Reshaping a nanobody interface with a bacterial PH domain protein

The starting design was a 126-residue nanobody modelled against a PH domain-containing protein from Romboutsia maritimum, with its CDR3 loop lying along a target strand.

Target sequence, possibly one domain of the protein: MRKNTIVLKYKNEHSSTFKKSEIMNFEELKDWVESILNGKHTIENMIIKFAGRPKMVLVDRSEIRQIEILETRQIDVLV

Starting nanobody: QVQLVESGGGPVEAGGSLRLSCAASGRTFERPYYAWFRQAPGKEREFLSVLNFRDGSTSIADSVKGRFTMSRDPAKITVYLQMNGLKPEDTAVYYCAAAGRRNGAVVFDDSPKVDWGQGTQVTVSS

Backbone model:
């Protein structure tokens, strides 16, 4: 199984979805959210940088209500 | 909705310092997050720092941490970028941007929900 999508659900009921293929620093984002889920000390703000375009998203830990880490299974079918 | 005027750029020798300013006017309450970006010739626009104008808190990109700091003056509705230890690779057009929270996050992109300044040139010579 590969953890390749992170969904951040905010206190105002909106959400952001970040796919590994779109995020330059996806592993940093994943480590940050896993630290939150495990109750570890984390930095308050996460900067998420998109690959191939000049887009940046700032997420505050305090705005997050729920975190989902979605795993997809890559199934190779040989026919 | 927010007009942004950058200033303070110019030529500087390597090892030198500059302080950039970004004065904001208009509907500034609606867009309280301010960021600095830069773009060197032939490169993508690079995020440098972001400030929440309501409380003054900042985050800065690892590539410039320790050399660049961001601050504000609430009376002038102005943000600053203090740049120390400048190197030739810091040569770029520096842009200020203003944004609000968009669906729980703060997003800086090319959409009309972000106001961008016209940029100020910084040129670092050896």
């Amino acid at each position: 199984m590969r953890k390749n999508t992170i969904v951040l659900k905010y206190k105002n009921e909106h959400s952001s979805t970040f796919k590994k293929s779109e995020i330059m620093n996806f592993e940093e984002l994943k480590d940050w959210v896993e630290s939150i889920l495990n109750g570890k000390h984390t930095i308050e703000n996460m900067i998420i940088k998109f690959a191939g375009r000049p887009k940046m998203v700032l997420v505050d830990r305090s705005e997050i209500r729920q975190i989902e880490i979605l795993e997809t299974r890559q199934i190779d079918v040989l026919v | 909705q927010v007009q942004l005027v950058e200033s303070g750029g110019g030529p500087v020798e390597a090892g030198g310092s500059l302080r950039l300013s970004c004065a904001a006017s208009g509907r500034t309450f609606e867009r309280p997050y301010y960021a600095w970006f830069r773009q060197a010739p032939g490169k993508e626009r690079e995020f440098l720092s972001v400030l929440n104008f309501r409380d003054g808190s900042t985050s800065i990109a690892d590539s410039v941490k320790g050399r660049f700091t961001m601050s504000r003056d609430p009376a002038k509705i102005t943000v600053y970028l203090q740049m120390n230890g400048l190197k030739p690779e810091d040569t770029a057009v520096y842009y200020c941007a203003a944004a609000g929270r968009r669906n729980g996050a703060v997003v800086f992109d090319d959409s009309p929900k972000v106001d961008w300044g016209q940029g100020t040139q910084v040129t670092v010579s050896s």

Numbering runs sequentially along each chain. Binder V106 and F108 made backbone hydrogen bonds with target L58 and M56, whose side chains were covered by binder Y33, F37, F47 and V50. Binder R101 formed a salt bridge with target D60. All structures and binding effects here were computed, not measured.

The first mutant changed binder F to R at position 108 and D to I at position 109, residues that had rested against target M56 and K55. Bearing these replacements, the binder was predicted to bind far less strongly. It could not be placed reliably, perhaps partly because arginine suited the nonpolar M56 poorly.

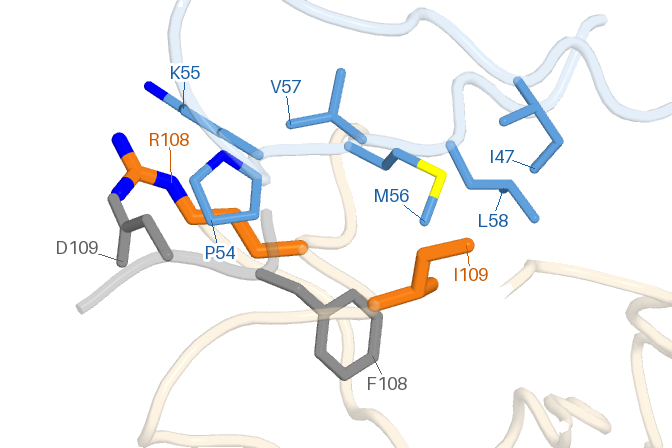
Positions 108 (F to R) and 109 (D to I) near target K55 and M56, with old side chains gray, new ones orange and target residues blue. In every panel, a dashed line is a polar contact in that particular model; the discussion ignores those that don't recur across predictions.

Next, D to S at position 109 altered only the aspartate touching target K55. This sequence was predicted to bind far more loosely. Serine still touched K55, and binder N103 gained a hydrogen bond to target H14, so the lost negative charge beside lysine may have mattered.

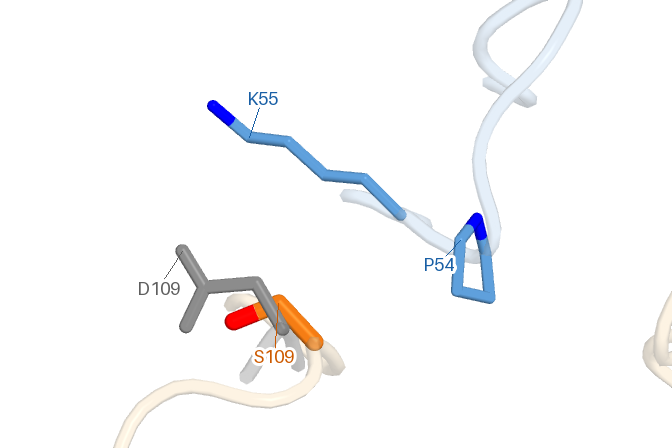
D to S at position 109, beside target P54 and K55.

G to S at position 104, which had grazed target Y10, N12 and E63, came with F to H at position 108, over target M56. The predicted effect was much weaker binding. No dependable pose emerged, and neither replacement could be singled out.

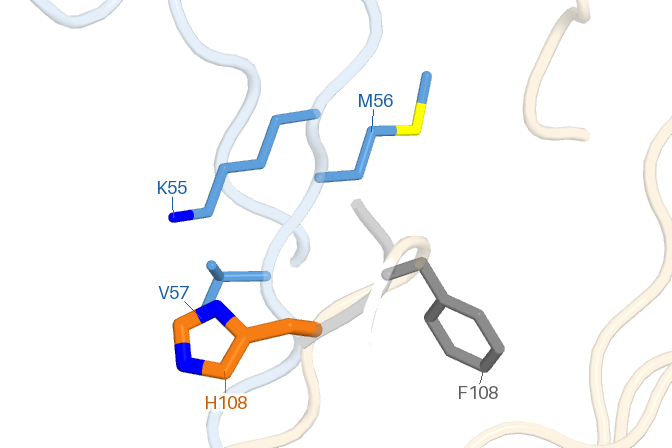
F to H at position 108, with target K55, M56 and V57.

G to R at position 104 and A to P at position 105 replaced small residues that skimmed the surface around target Y10. The pair was expected to render the binder less potent. R104 formed a salt bridge with target E63 and P105 met Y10, V57 and V59, but binder R101 lost its D60 and E63 contacts and Y33 left L58. These losses probably outweighed the gains.

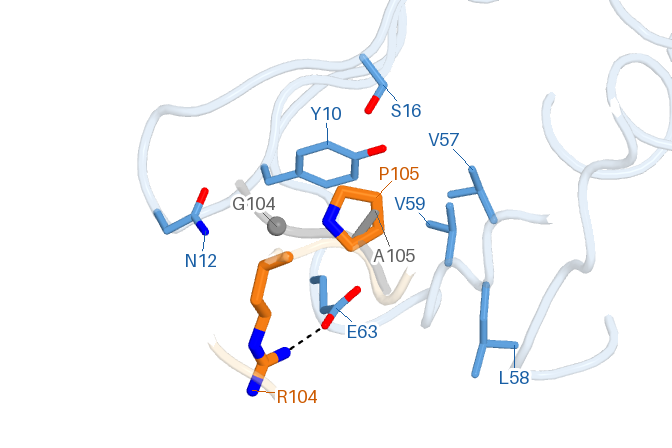
G to R at position 104 and A to P at position 105, near target Y10, V59 and E63.

N to F at position 103 and D to L at position 109 replaced residues touching target H14 and K55. The computed effect on binding was a large reduction. The complex was too uncertain to interpret, though the result fit the earlier cost of removing D109.

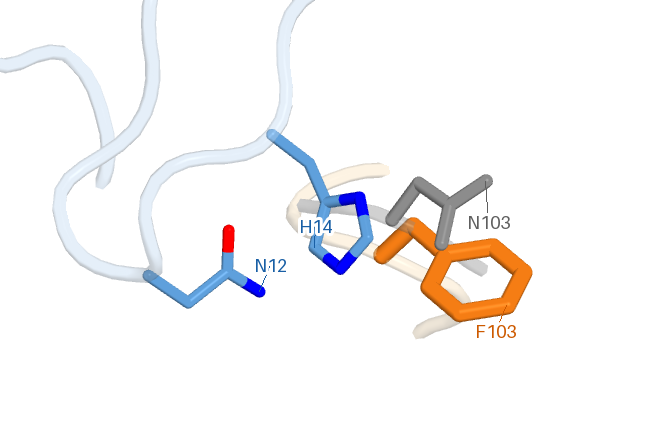
N to F at position 103, near target N12 and H14.

A to L at position 105 enlarged a residue lightly touching target Y10, S16 and V57 through V59. Bearing it, the binder was predicted to bind less strongly. Leucine pressed against Y10, V57 and V59, as proline had, suggesting that this spot favored alanine's small size.

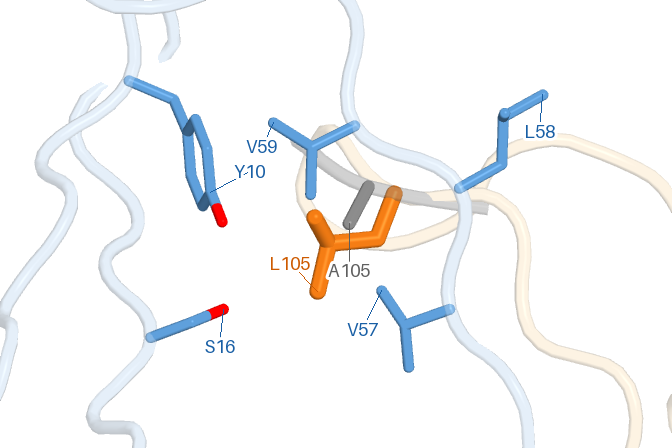
A to L at position 105, among target Y10, V57 and V59.

Another mutant changed P to R at position 32, previously without steady contact, and V to Y at position 106, which lay against target L58. This sequence was predicted to bind more tightly, and it replaced the start as the working design. Y106 kept the L58 contacts, R32 formed a salt bridge with target D60, and binder Y33 hydrogen-bonded to D60. Binder R101 switched its salt bridge to target E63. Pairing both acids plausibly helped, though neither replacement was tested alone.

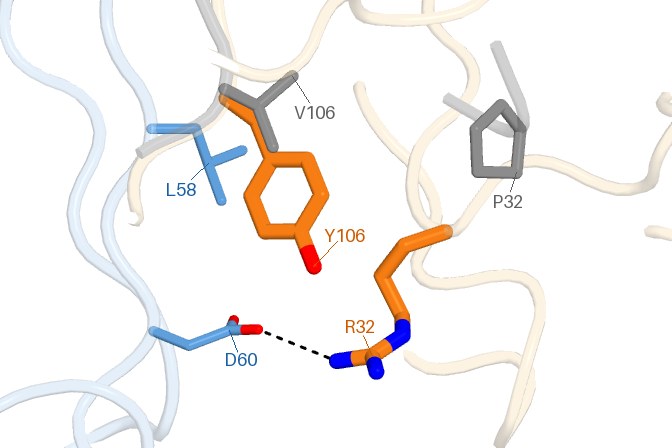
P to R at position 32 and V to Y at position 106, with target L58 and D60.

S to D at position 111 changed a CDR3 residue with no lasting target contact. The predicted effect was weaker binding than the working design's. Aspartate made no lasting contact either, leaving the result unexplained.

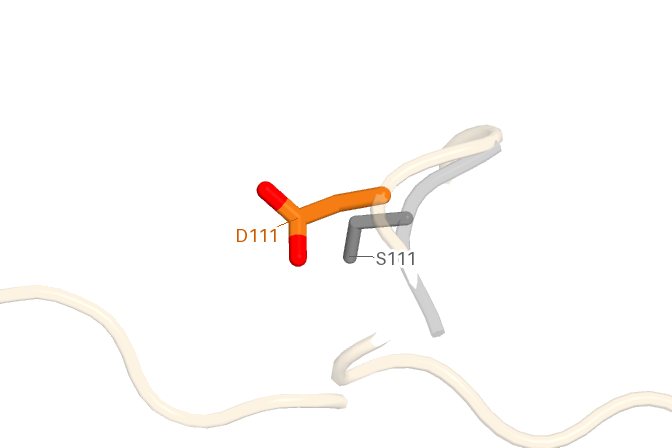
S to D at position 111, with no target residue close enough to show.

N to G at position 103 and F to L at position 108 altered the residues against target H14 and M56. Together they were expected to render the binder more potent, and both entered the working design. The backbone of G103 hydrogen-bonded to target N12, while L108 kept its backbone bond and nestled against M56 and L58. Binder Y33 and N52 gained hydrogen bonds to target N45, although F37 left target M56 and F47 left I47. A more flexible loop and leucine's fit may both have contributed.

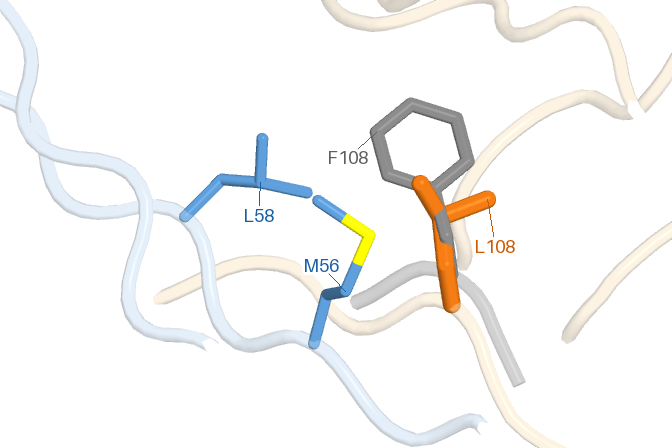
F to L at position 108, with target M56 and L58.

G to N at position 104 added a side chain where glycine had brushed target Y10, N12, H14 and E63. The computed effect on binding was a large reduction. Asparagine touched Y10 and hydrogen-bonded to E63, but the bonds from binder G103 to target N12 and binder N52 to target N45 disappeared. A side chain here probably disturbed the loop's seating.

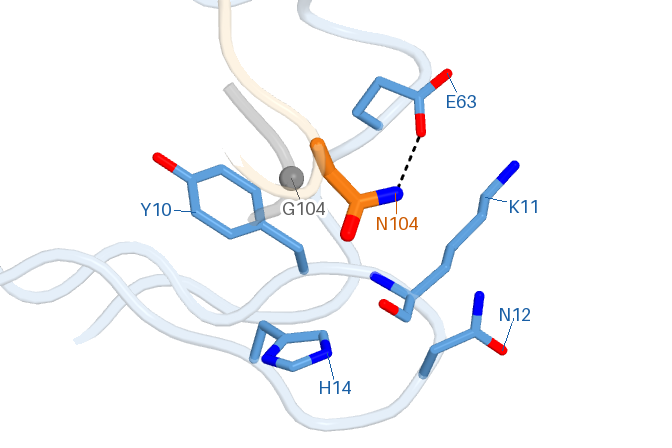
G to N at position 104, near target Y10, N12 and E63.

G to M at position 104, beside target Y10, was combined with L to W at position 108, over target M56 and L58. Bearing both, the binder was predicted to bind far less strongly. Tryptophan kept leucine's contacts and methionine met target Y10, N12 and E63, yet the same two hydrogen bonds vanished. This again suggested a need for G104, though tryptophan's share was unknown.

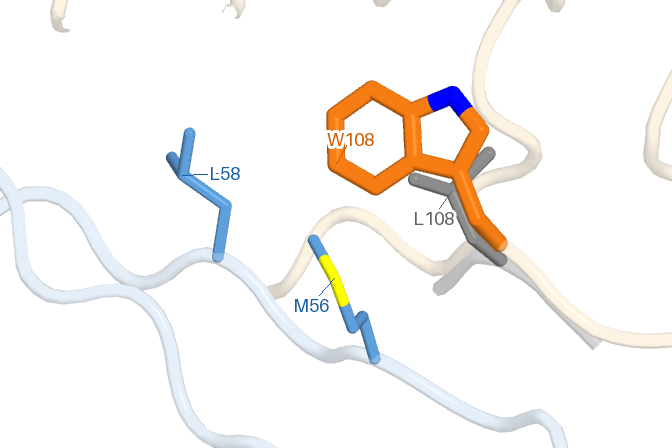
L to W at position 108, with target M56 and L58.

G to N at position 103 and L to M at position 108 replaced the glycine bonded to target N12 and the leucine covering M56 and L58. This sequence was modelled as binding more loosely. N103 kept the N12 bond and touched target H14, while M108 held M56 but lost L58. Poorer nonpolar coverage or a stiffer loop could have been responsible.

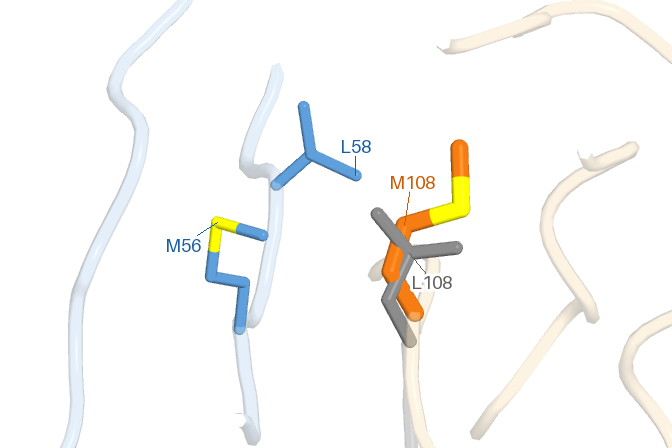
L to M at position 108, with target M56 and L58.

The same two residues then changed from G to H at position 103 and L to I at position 108. The predicted effect was weaker binding. H103 leaned on target H14 without the N12 bond, and I108 kept its backbone bond and L58 contact but no longer lay against M56. Either loss may have mattered.

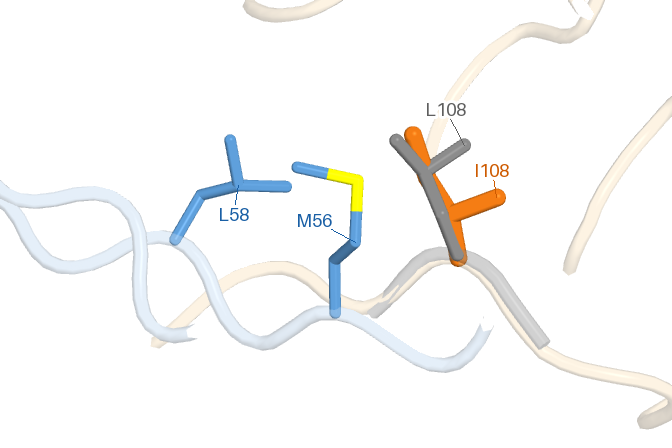
L to I at position 108, with target M56 and L58.

In CDR1, R to S at position 32 and Y to S at position 33 replaced two partners of target D60, the tyrosine also contacting N45 and L58. The pair was expected to render the binder far less potent. S32 made no steady contact, S33 only grazed L58, and binder L108 also left L58. The serines were probably too short to reach D60 or cover L58.

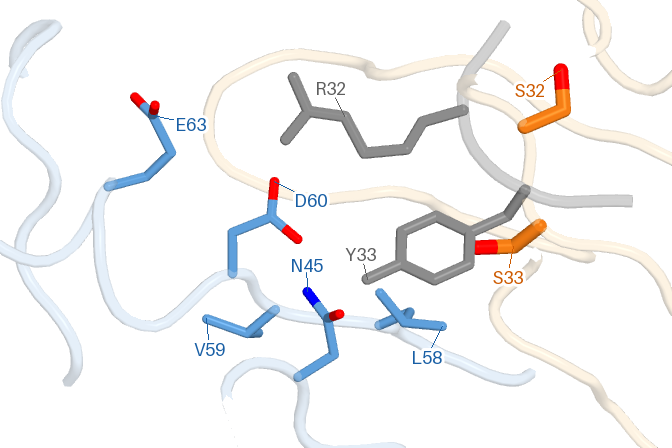
R to S at position 32 and Y to S at position 33, near target N45, L58 and D60.

N to H at position 52 and G to A at position 103 changed residues hydrogen-bonded to target N45 and N12. The computed effect on binding was roughly neutral, and the working design stayed. H52 touched N45 without bonding, while A103 kept the N12 bond and reached target H14. Small gains and losses may have cancelled.

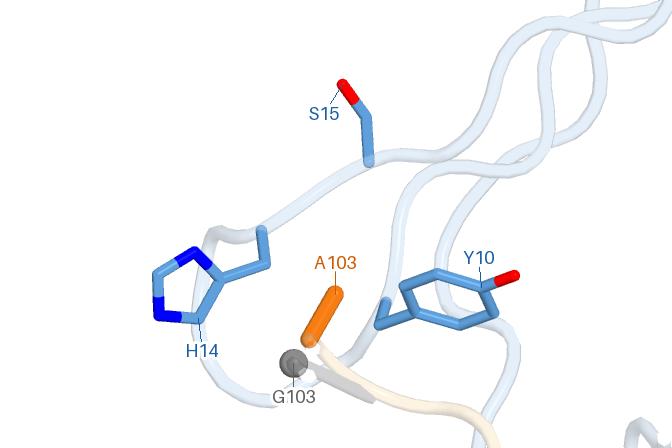
G to A at position 103, near target Y10, H14 and S15.

D to N at position 55 neutralized a binder CDR2 residue that had skimmed target N45. Bearing it, the binder was predicted to bind about as strongly, and it was not kept. Binder N55 and N52 hydrogen-bonded to target E44, but the bonds to N45 were lost and binder L108 eased off M56, apparently an even trade.

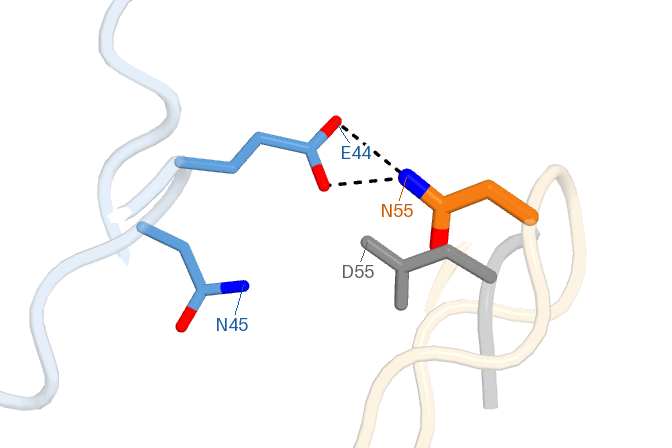
D to N at position 55, beside target E44 and N45.

G to P at position 104, near target Y10 and N12, came with D to T at position 109, against target K55. This sequence was predicted to bind far more loosely. P104 touched Y10 and T109 hydrogen-bonded to the backbone of target P54 and M56, while binder N52 lost its bond to N45. The new contacts apparently could not make up for losing both the glycine and the negative charge.

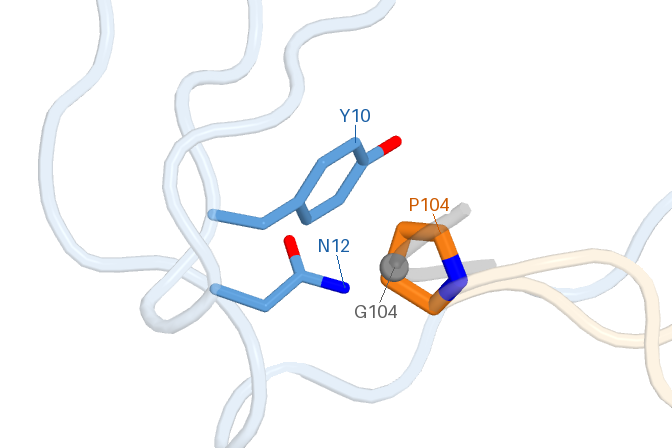
G to P at position 104, near target Y10 and N12.

S to D at position 111, where serine still had no steady target contact, was tried again, now alongside G103 and L108. The predicted effect was stronger binding, and the replacement joined the working design. D111 itself stayed off the target, but binder F37 and F47 regained target M56 and I47, and Y106 hydrogen-bonded to target E63. Binder Y33 left N45 and V50 left I47. The effect seemed indirect and dependent on the surrounding loop, as the contacts did not explain the reversal.

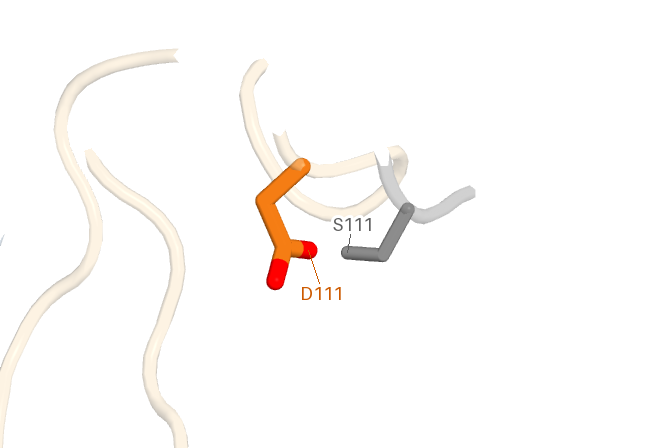
S to D at position 111, with no target residue near enough to draw.

The best design overall carried R32, G103, Y106, L108 and D111. It was predicted to bind far more strongly than the start, with a confidently modelled interface.

Final nanobody: QVQLVESGGGPVEAGGSLRLSCAASGRTFERRYYAWFRQAPGKEREFLSVLNFRDGSTSIADSVKGRFTMSRDPAKITVYLQMNGLKPEDTAVYYCAAAGRRGGAYVLDDDPKVDWGQGTQVTVSS

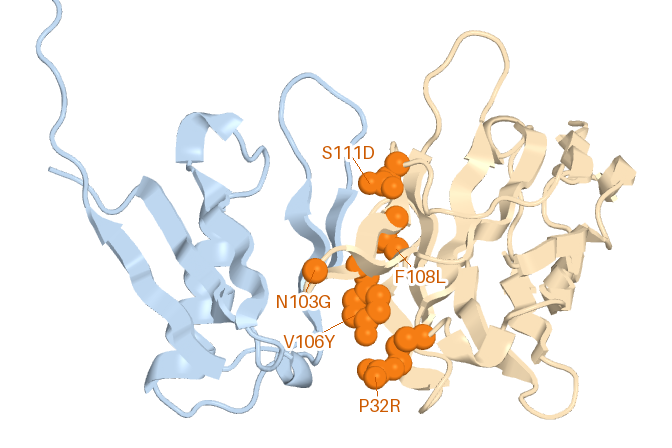
The final complex, with the target pale blue, the binder pale orange and side chains that differ from the start as orange spheres.

The predictions favored a binder that paired its CDR3 backbone with target L58 and M56 through positions 106 and 108, and covered the nonpolar patch of I47, M56 and L58 with binder Y33, F37, F47, V50, Y106 and L108. Leucine at 108 reached all three, whereas mutants with charged or polar residues there, always alongside another replacement, fared badly. Around this core, the models favored binder arginines at 32 and 101 facing target D60 and E63, each supported by a tyrosine hydrogen bond.

They also favored a compact turn in the binder, with glycine or perhaps alanine at 103, glycine at 104 and alanine at 105. Aspartate was preferred at 109, and at 111 only in the remodelled loop. The changes to avoid were adding a side chain at 104, enlarging 105, removing the charge at 109 and shortening 32 and 33 together.